# Tuning a minibinder against a flavodoxin-like protein

The target is a flavodoxin-like domain-containing protein from Eubacteriales.

Target sequence: MKTAFVFYSYTGKTRALAEKRAGKEQAELIEIKEKKRRSTVAAYVLGSLAARRQKRAEIEPVAADFADYDKIVVAVPLWAGFPAPAFNSILELLPRGAKVELIITSGSGNSTGSREKTMALAASKGVQIVSYEDVKTAE

Starting binder: HLGPEELAAAEAAFRVRALAETRAIIDGFRRDPGEISPEELRYLERMLRHLESLTPAEVVRPIVVNGPPFR

This is the structural model for those sequences.
Amino acid sequence: MKTAFVFYSYTGKTRALAEKRAGKEQAELIEIKEKKRRSTVAAYVLGSLAARRQKRAEIEPVAADFADYDKIVVAVPLWAGFPAPAFNSILELLPRGAKVELIITSGSGNSTGSREKTMALAASKGVQIVSYEDVKTAE
Amino acid sequence: HLGPEELAAAEAAFRVRALAETRAIIDGFRRDPGEISPEELRYLERMLRHLESLTPAEVVRPIVVNGPPFR
């Protein structure tokens, strides 16, 4: 079984989870990086707005062909009650019919306020979320 | 490395800057909304009110450490 573990991390908490989980299943770890354009404060404020709008982030090029994997895991943080904008960019990279195990990291461990919209967005891109997990991250 | 007084001063300076930048972003949208909806602008205004209610250390944590913690 060939597994891709795709993640975006803002402060490193999602990266720590991803490294641990990918190590356990010997998954290929693929980090999604945003192009940096703004101050930390502007990134926080405008990033929160973008997450609520379900807008894509501008990301660095990704060399992986996700059609090559049997299993795809996606891990992203929750921003302002929604997955970070990088999640929406990841959906654009996935092949139609992709089956995804989704992990949402947050301080609260609770993404229920956006779950329906997140599931609907994935479906609109031909992506099937087969597992949805909230993980509370330590401070 | 910073002692307690220097850390507190750095956090206070960060809070002042964070509030000022957030206000400037909101004022920019008020002058030229572009595609921002009234609901989205109200969300940013709530974010500013929340940040204004926080101590300097409490402002640093969500912006630098955690990402946005509120709805």
């Amino acid at each position: 079984m060939k597994t891709a573990f795709v993640f975006y991390s803002y402060t490193g908490k999602t990266r720590a989870l991803a490294e641990k989980r990918a190590g356990k299943e010997q998954a290929e770890l693929i980090e999604i990086k945003e192009k940096k354009r703004r101050s930390t404060v502007a990134a926080y404020v405008l990033g929160s707005l973008a997450a609520r709008r379900q807008k894509r982030a501008e990301i660095e090029p990704v060399a992986a062909d996700f059609a090559d994997y049997d299993k795809i895991v996606v891990a992203v943080p929750l921003w302002a009650g929604f997955p970070a904008p990088a999640f929406n960019s990841i959906l654009e990279l996935l092949p139609r019919g992709a089956k995804v195990e989704l992990i949402i990291t947050s301080g609260s461990g609770n993404s229920t306020g956006s779950r329906e919209k997140t599931m609907a967005l994935a479906a609109s891109k031909g992506v099937q979320i087969v597992s949805y997990e909230d993980v509370k991250t330590a401070e | 490395h910073l002692g307690p007084e220097e850390l507190a001063a750095a956090e206070a300076a960060f809070r002042v800057r964070a509030l000022a930048e957030t206000r400037a972003i909101i004022d920019g949208f008020r002058r030229d909304p572009g595609e921002i909806s009234p609901e989205e602008l109200r969300y940013l205004e709530r974010m500013l009110r929340h940040l204004e209610s926080l101590t300097p250390a409490e402002v640093v944590r969500p912006i630098v450490v955690n990402g946005p913690p509120f709805r």

All structures and effects here are computed predictions, not measurements, and real binding may differ.

## 1. E21D and I36L

The binder's E21 hydrogen-bonds to the target's S39 and rests against V41, while its I36 grazes the target's L49 and R53. Is E21D with I36L a favourable change?

No, predicted binding is worse than for the starting design, which remains our template (the best design so far). The variant has no reliable pose. Aspartate may be too short, but either mutation could be responsible.

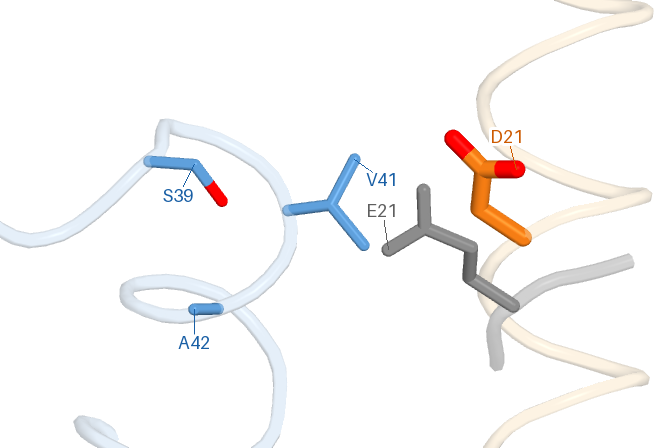
E21D near the target's S39, V41 and A42, with the old side chain gray, the new one orange and target residues blue. Throughout, dashed lines are the polar contacts of just the one model drawn; a bond that most other predictions lack is treated as absent in the text.

## 2. E21S

Does the binder gain or lose affinity when E21S alone replaces the glutamate touching the target's S39 and V41?

It loses predicted affinity, and its placement is uncertain. Serine can hydrogen-bond, but probably lacks the reach to cover V41.

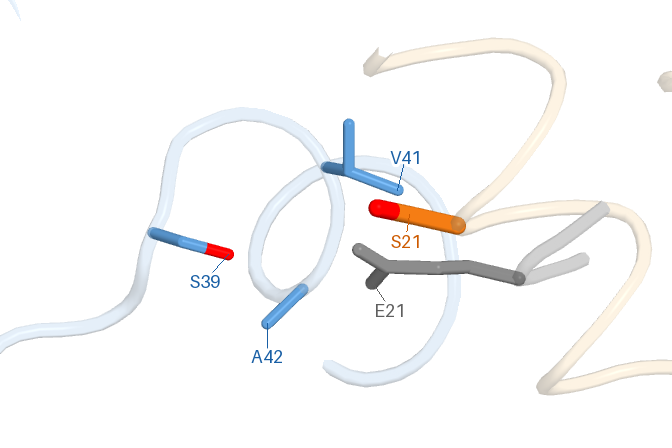
E21S beside the target's S39, V41 and A42.

## 3. R71F

The binder's last residue, R71, only brushes the target's R52. True or false: R71F changes binding very little.

True, in the model. F71 skims the target's Y44 and the binder's F70 picks up the target's A80, apparently too little to matter. The template stays.

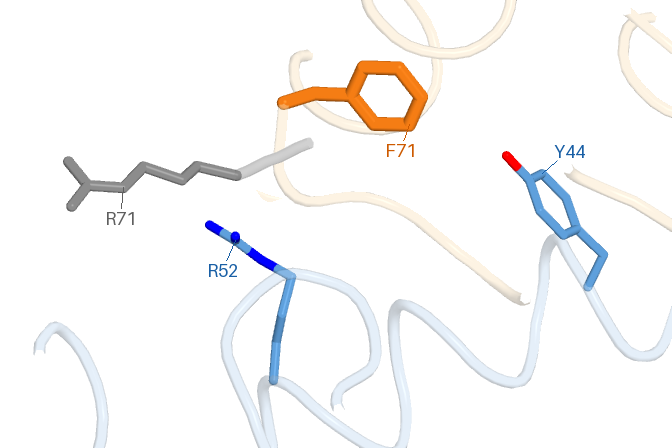
R71F with the target's Y44 and R52.

## 4. I36L and V64T

The binder's loop residue I36 lies at the fringe of the target's L49 and R53, and V64, in its third helix, hardly meets the target's T11. Would I36L with V64T help?

No, the prediction is unfavourable, with no dependable pose. Such faint contacts don't explain the loss. I36L appears in both unfavourable pairs, but is never tested alone.

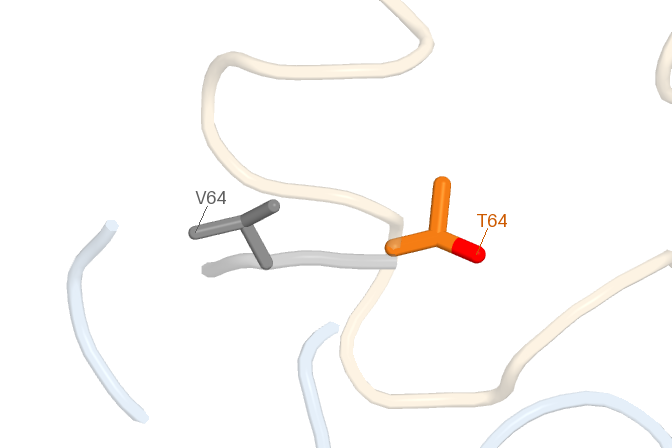
V64T laid onto the template's pose, with no target residue close enough to draw.

## 5. M47Y

M47, in the binder's second helix, lies against the target's Y44 and V45. Does M47Y raise or lower affinity?

Predicted affinity falls, and no convincing complex emerges. Flexible methionine may fit a space that a rigid ring with a polar tip cannot.

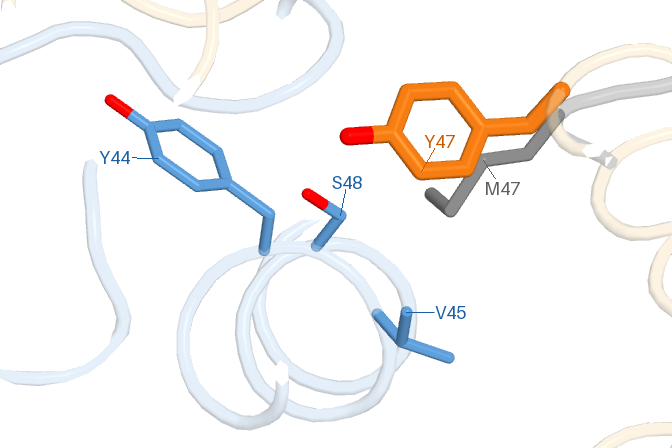
M47Y beside the target's Y44, V45 and S48.

## 6. Y43L

The binder's Y43 leans on the target's S48 and R52. Is it true that Y43L makes little difference?

Yes, computed binding is about the same, so the template stands. L43 makes no lasting contact, and other packing shifts around the target's helix. The tyrosine seems to contribute only modestly.

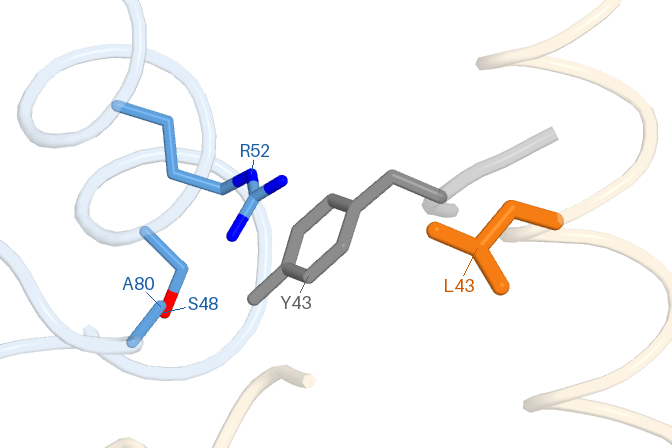
Y43L with the target's S48, R52 and A80.

## 7. P62E

P62, in the binder's third helix, sits against the target's Y44. Is P62E a change for the better?

Yes, predicted binding improves, and this becomes the template. E62 keeps the packing and adds a hydrogen bond to Y44, which proline cannot make. That plausibly outweighs the lost contacts of binder L44 with target L49 and binder I63 with target Y10.

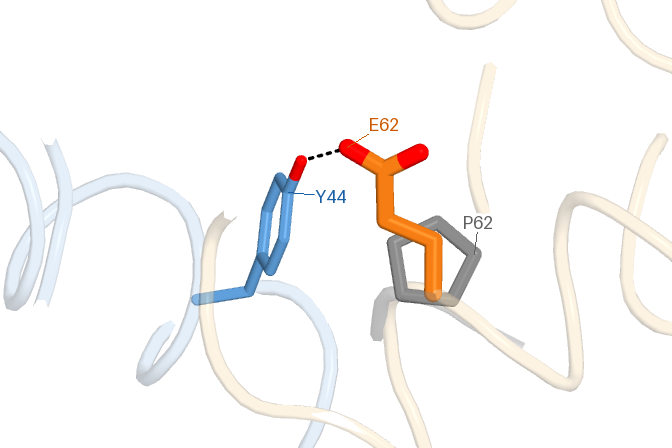
P62E next to the target's Y44.

## 8. L44F

The binder's L44 now just grazes the target's V45. Does L44F gain or lose affinity?

It loses a great deal in the prediction, leaving no trustworthy pose. The ring may crowd the interface or the binder's own helices.

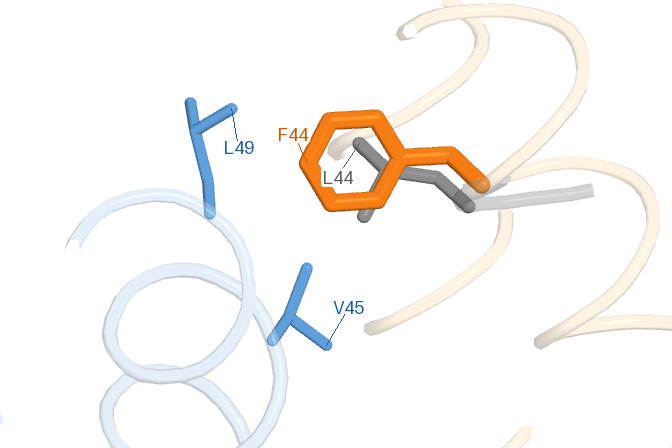
L44F near the target's V45 and L49.

## 9. Y43W and P69S

The binder's Y43 contacts the target's S48 and R52, and its P69 contacts the target's Y44. True or false: Y43W with P69S leaves binding much as it is.

False: predicted binding improves greatly, and both mutations enter the template. W43 spans the target's S48, L49, R52 and A80, while S69 scarcely touches Y44. The binder's R71 settles on the target's A80 and G81 and hydrogen-bonds to S108, and the binder's R46 no longer sits near the like-charged target R52. Tryptophan's broad ring is a tempting explanation, but serine could also help by freeing the tail.

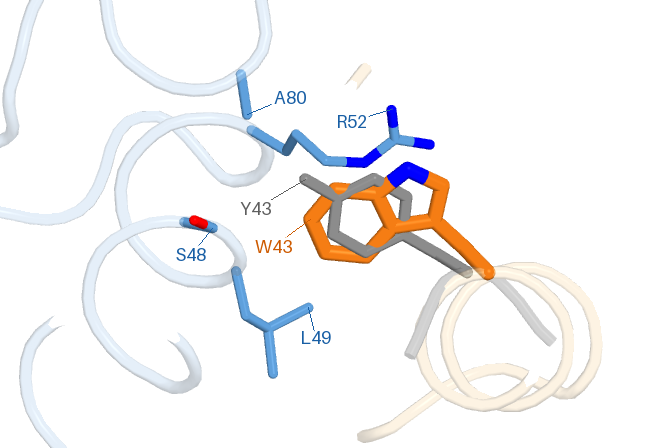
Y43W among the target's S48, L49, R52 and A80.

## 10. R71Q

Besides covering the target's A80 and G81, the binder's R71 hydrogen-bonds to S108 and the N110 backbone. Would R71Q be favourable?

It is predicted to be neutral, and is not kept. Q71 retains the packing without the hydrogen bonds, suggesting that these add little.

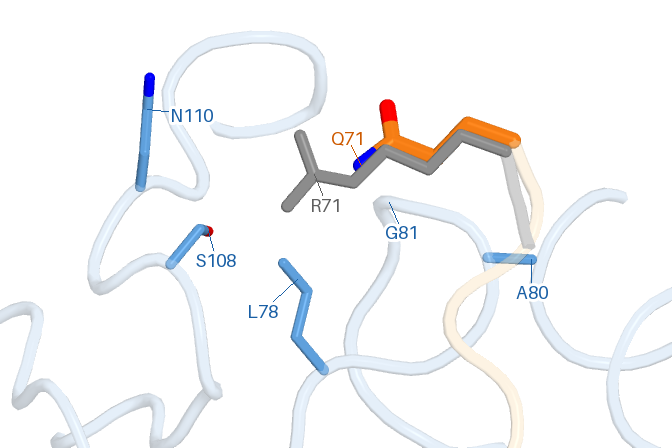
R71Q by the target's L78, A80, G81, S108 and N110.

## 11. E40A

The binder's E40 touches the target's L49 and forms a salt bridge with R53. Does affinity rise or fall with E40A?

Neither: predicted affinity holds, as does the template. A40 keeps only a faint touch on L49. The salt bridge may be worth little because water competes for both charges.

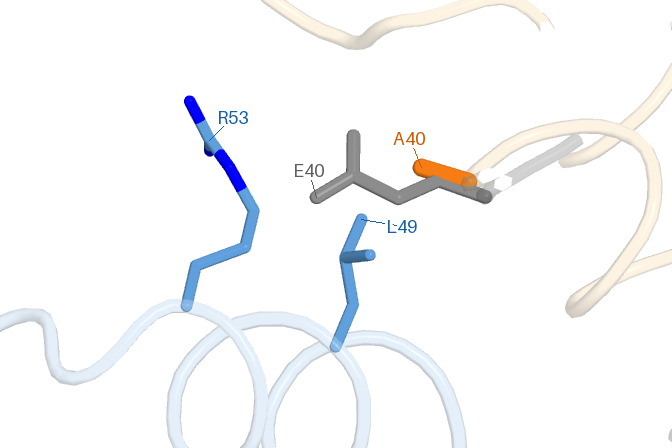
E40A facing the target's L49 and R53.

## 12. E40W and L44Y

The binder's E40 meets the target's L49 and R53, while its L44 skims V45. True or false: E40W with L44Y has little effect.

False: modelled binding deteriorates sharply, and the pose is unresolved. The result echoes L44F, hinting that binder position 44 has no room for a ring, though W40 may share the blame.

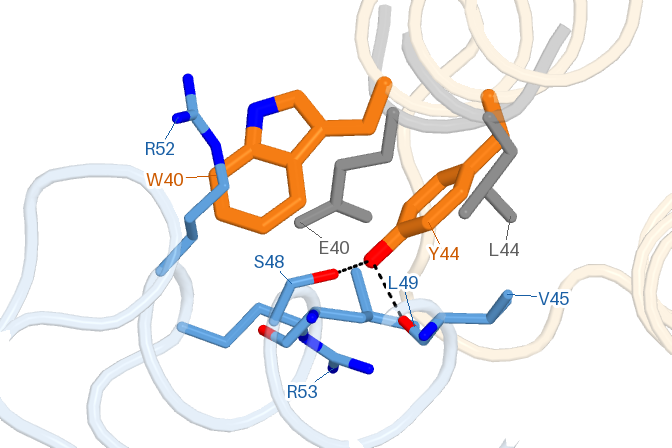
E40W and L44Y with the target's V45, S48, L49, R52 and R53.

## 13. E21Q

The binder's E21 still bonds to the target's S39 and packs against V41. Is E21Q an improvement?

The prediction is neutral, so the template is unchanged. Q21 preserves both contacts, suggesting that reach matters more than charge.

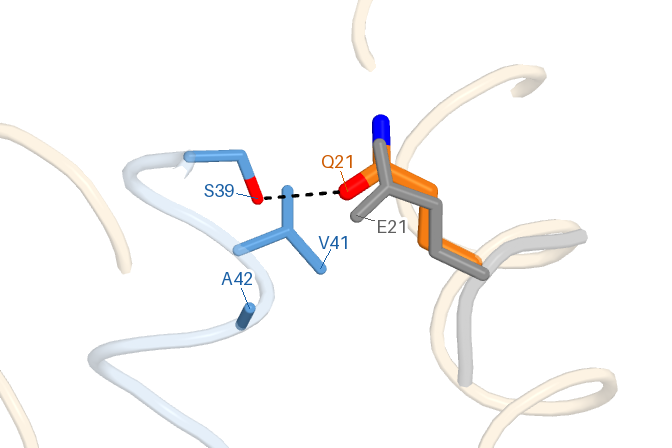
E21Q beside the target's S39, V41 and A42.

## 14. E5A

E5, early in the binder's first helix, has no consistent target contact. Does E5A add or cost affinity?

Neither, by the prediction, and it is set aside. Alanine is equally out of touch with the target.

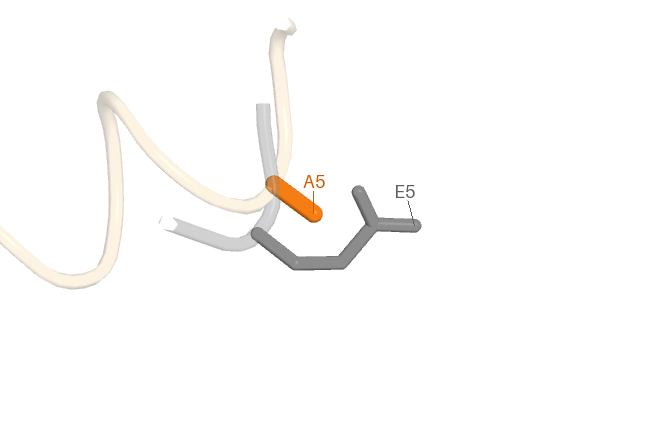
E5A, with no target residue near enough to show.

## 15. E21F

E21F puts a ring in place of the binder glutamate that meets the target's S39 and V41. True or false: binding barely changes.

False: predicted binding improves, giving a new template. F21 gives up the hydrogen bond but covers the target's V41, A42, V45 and L46. Elsewhere, binder L51 gains target Y44, while binder N66 loses its bond to target K13. Burying this hydrophobic patch probably pays better than bonding to its edge, which also fits the poor showing of short side chains.

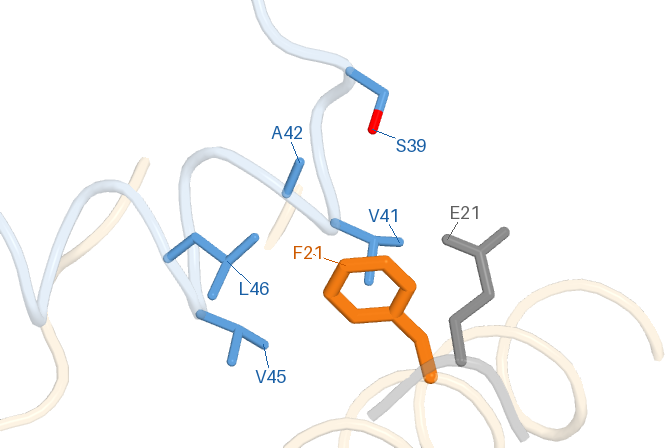
F21 replacing E21 by the target's S39, V41, A42, V45 and L46.

## 16. F14H

F14, in the binder's first helix, rests on the target's V41. Is F14H a helpful change?

It is neither helpful nor harmful in the model, and the template stays. H14 only brushes the target's T40 and V41, but a new salt bridge from binder R61 to target E139 may compensate.

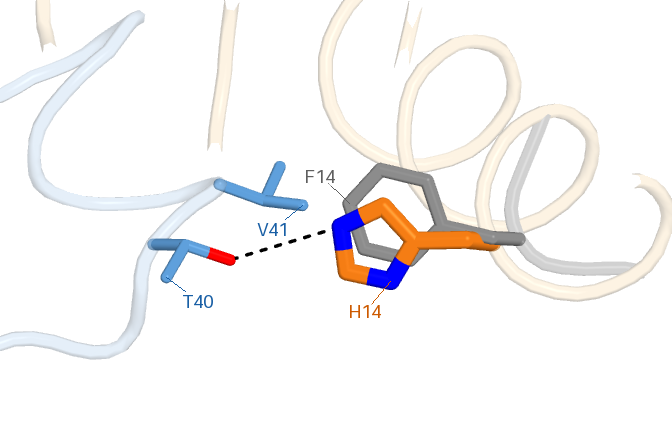
F14H near the target's T40 and V41.

## 17. P68L

P68, in the binder's tail, nestles against the target's A43, Y44 and W79 and makes a backbone hydrogen bond with A80. Does P68L gain or lose affinity?

Predicted affinity drops steeply. L68 keeps all those contacts, and small shifts elsewhere don't explain the drop. Proline's rigidity may hold the tail in shape.

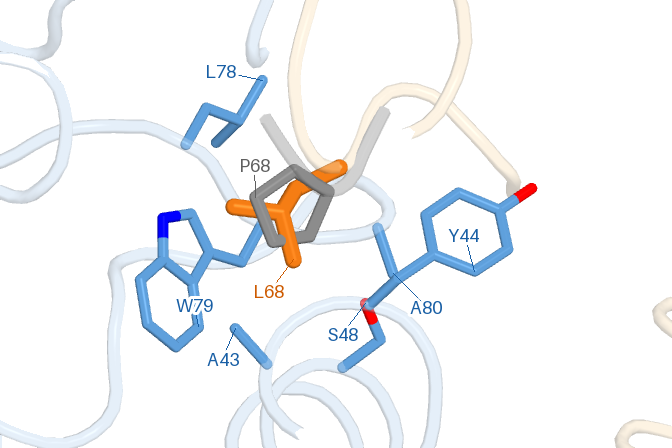
P68L among the target's A43, Y44, S48, L78, W79 and A80.

## 18. E40N

The binder's E40 still touches the target's L49 and pairs with R53. Is it true that E40N hardly alters binding?

Yes, expected binding is similar, and the template stands. N40 stays on L49 and hydrogen-bonds to the target's R52. As with alanine, the salt bridge looks dispensable.

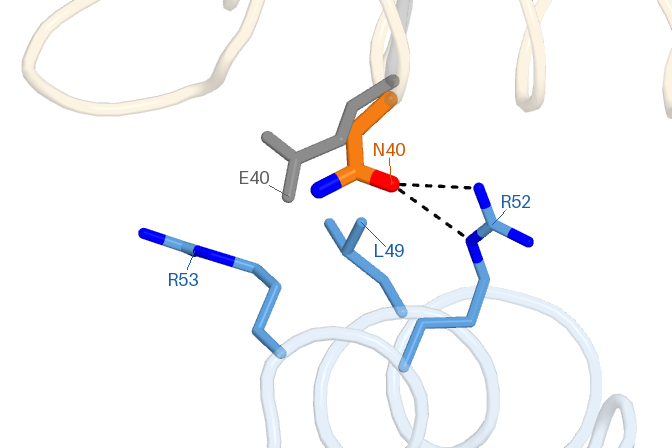
E40N with the target's L49, R52 and R53.

## 19. A18L

A18, in the binder's first helix, sits against the target's V41. Is A18L favourable?

No, predicted binding weakens, and it is dropped. L18 still touches V41, but binder F21 loses target A42 and binder I63 loses V41. The larger side chain probably pushes its neighbours away.

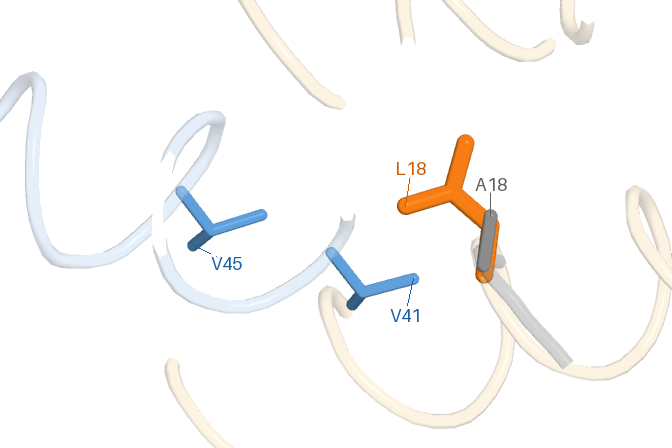
A18L beside the target's V41 and V45.

## What this target wants

The best design carries E21F, Y43W, P62E and P69S, and is predicted to bind far better than the start, with a confidently modelled interface.

Final binder: HLGPEELAAAEAAFRVRALAFTRAIIDGFRRDPGEISPEELRWLERMLRHLESLTPAEVVREIVVNGPSFR

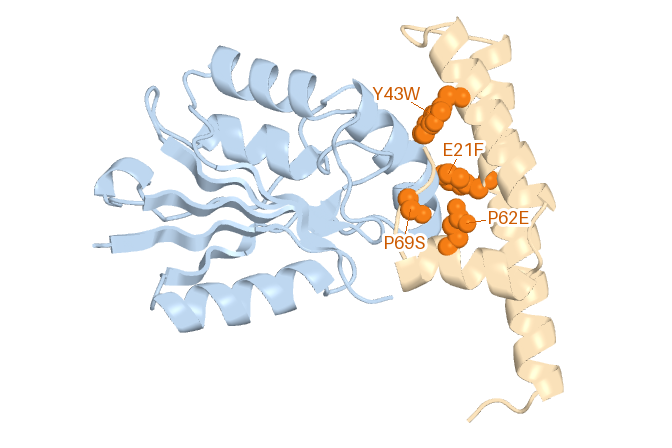
The final complex, with the target pale blue, the binder pale orange and side chains that differ from the start as orange spheres.

The predictions favour covering the hydrophobic face of the target's helix, from V41 to L49. On the binder, that means phenylalanine at 21, a small residue at 18 and flexible methionine at 47, supported by I25, F29 and I63. Glutamate at 62 suits the target's Y44 by both packing and hydrogen bonding. Tryptophan at 43, tested only together with S69, bridges the target's helix and A80 loop, and proline at 68 appears to brace the tail beside W79.

The charges at binder positions 40 and 71 look optional. The predictions argue against short polar residues at 21, aromatic rings at 44, tyrosine at 47, and leucine at 18 or 68.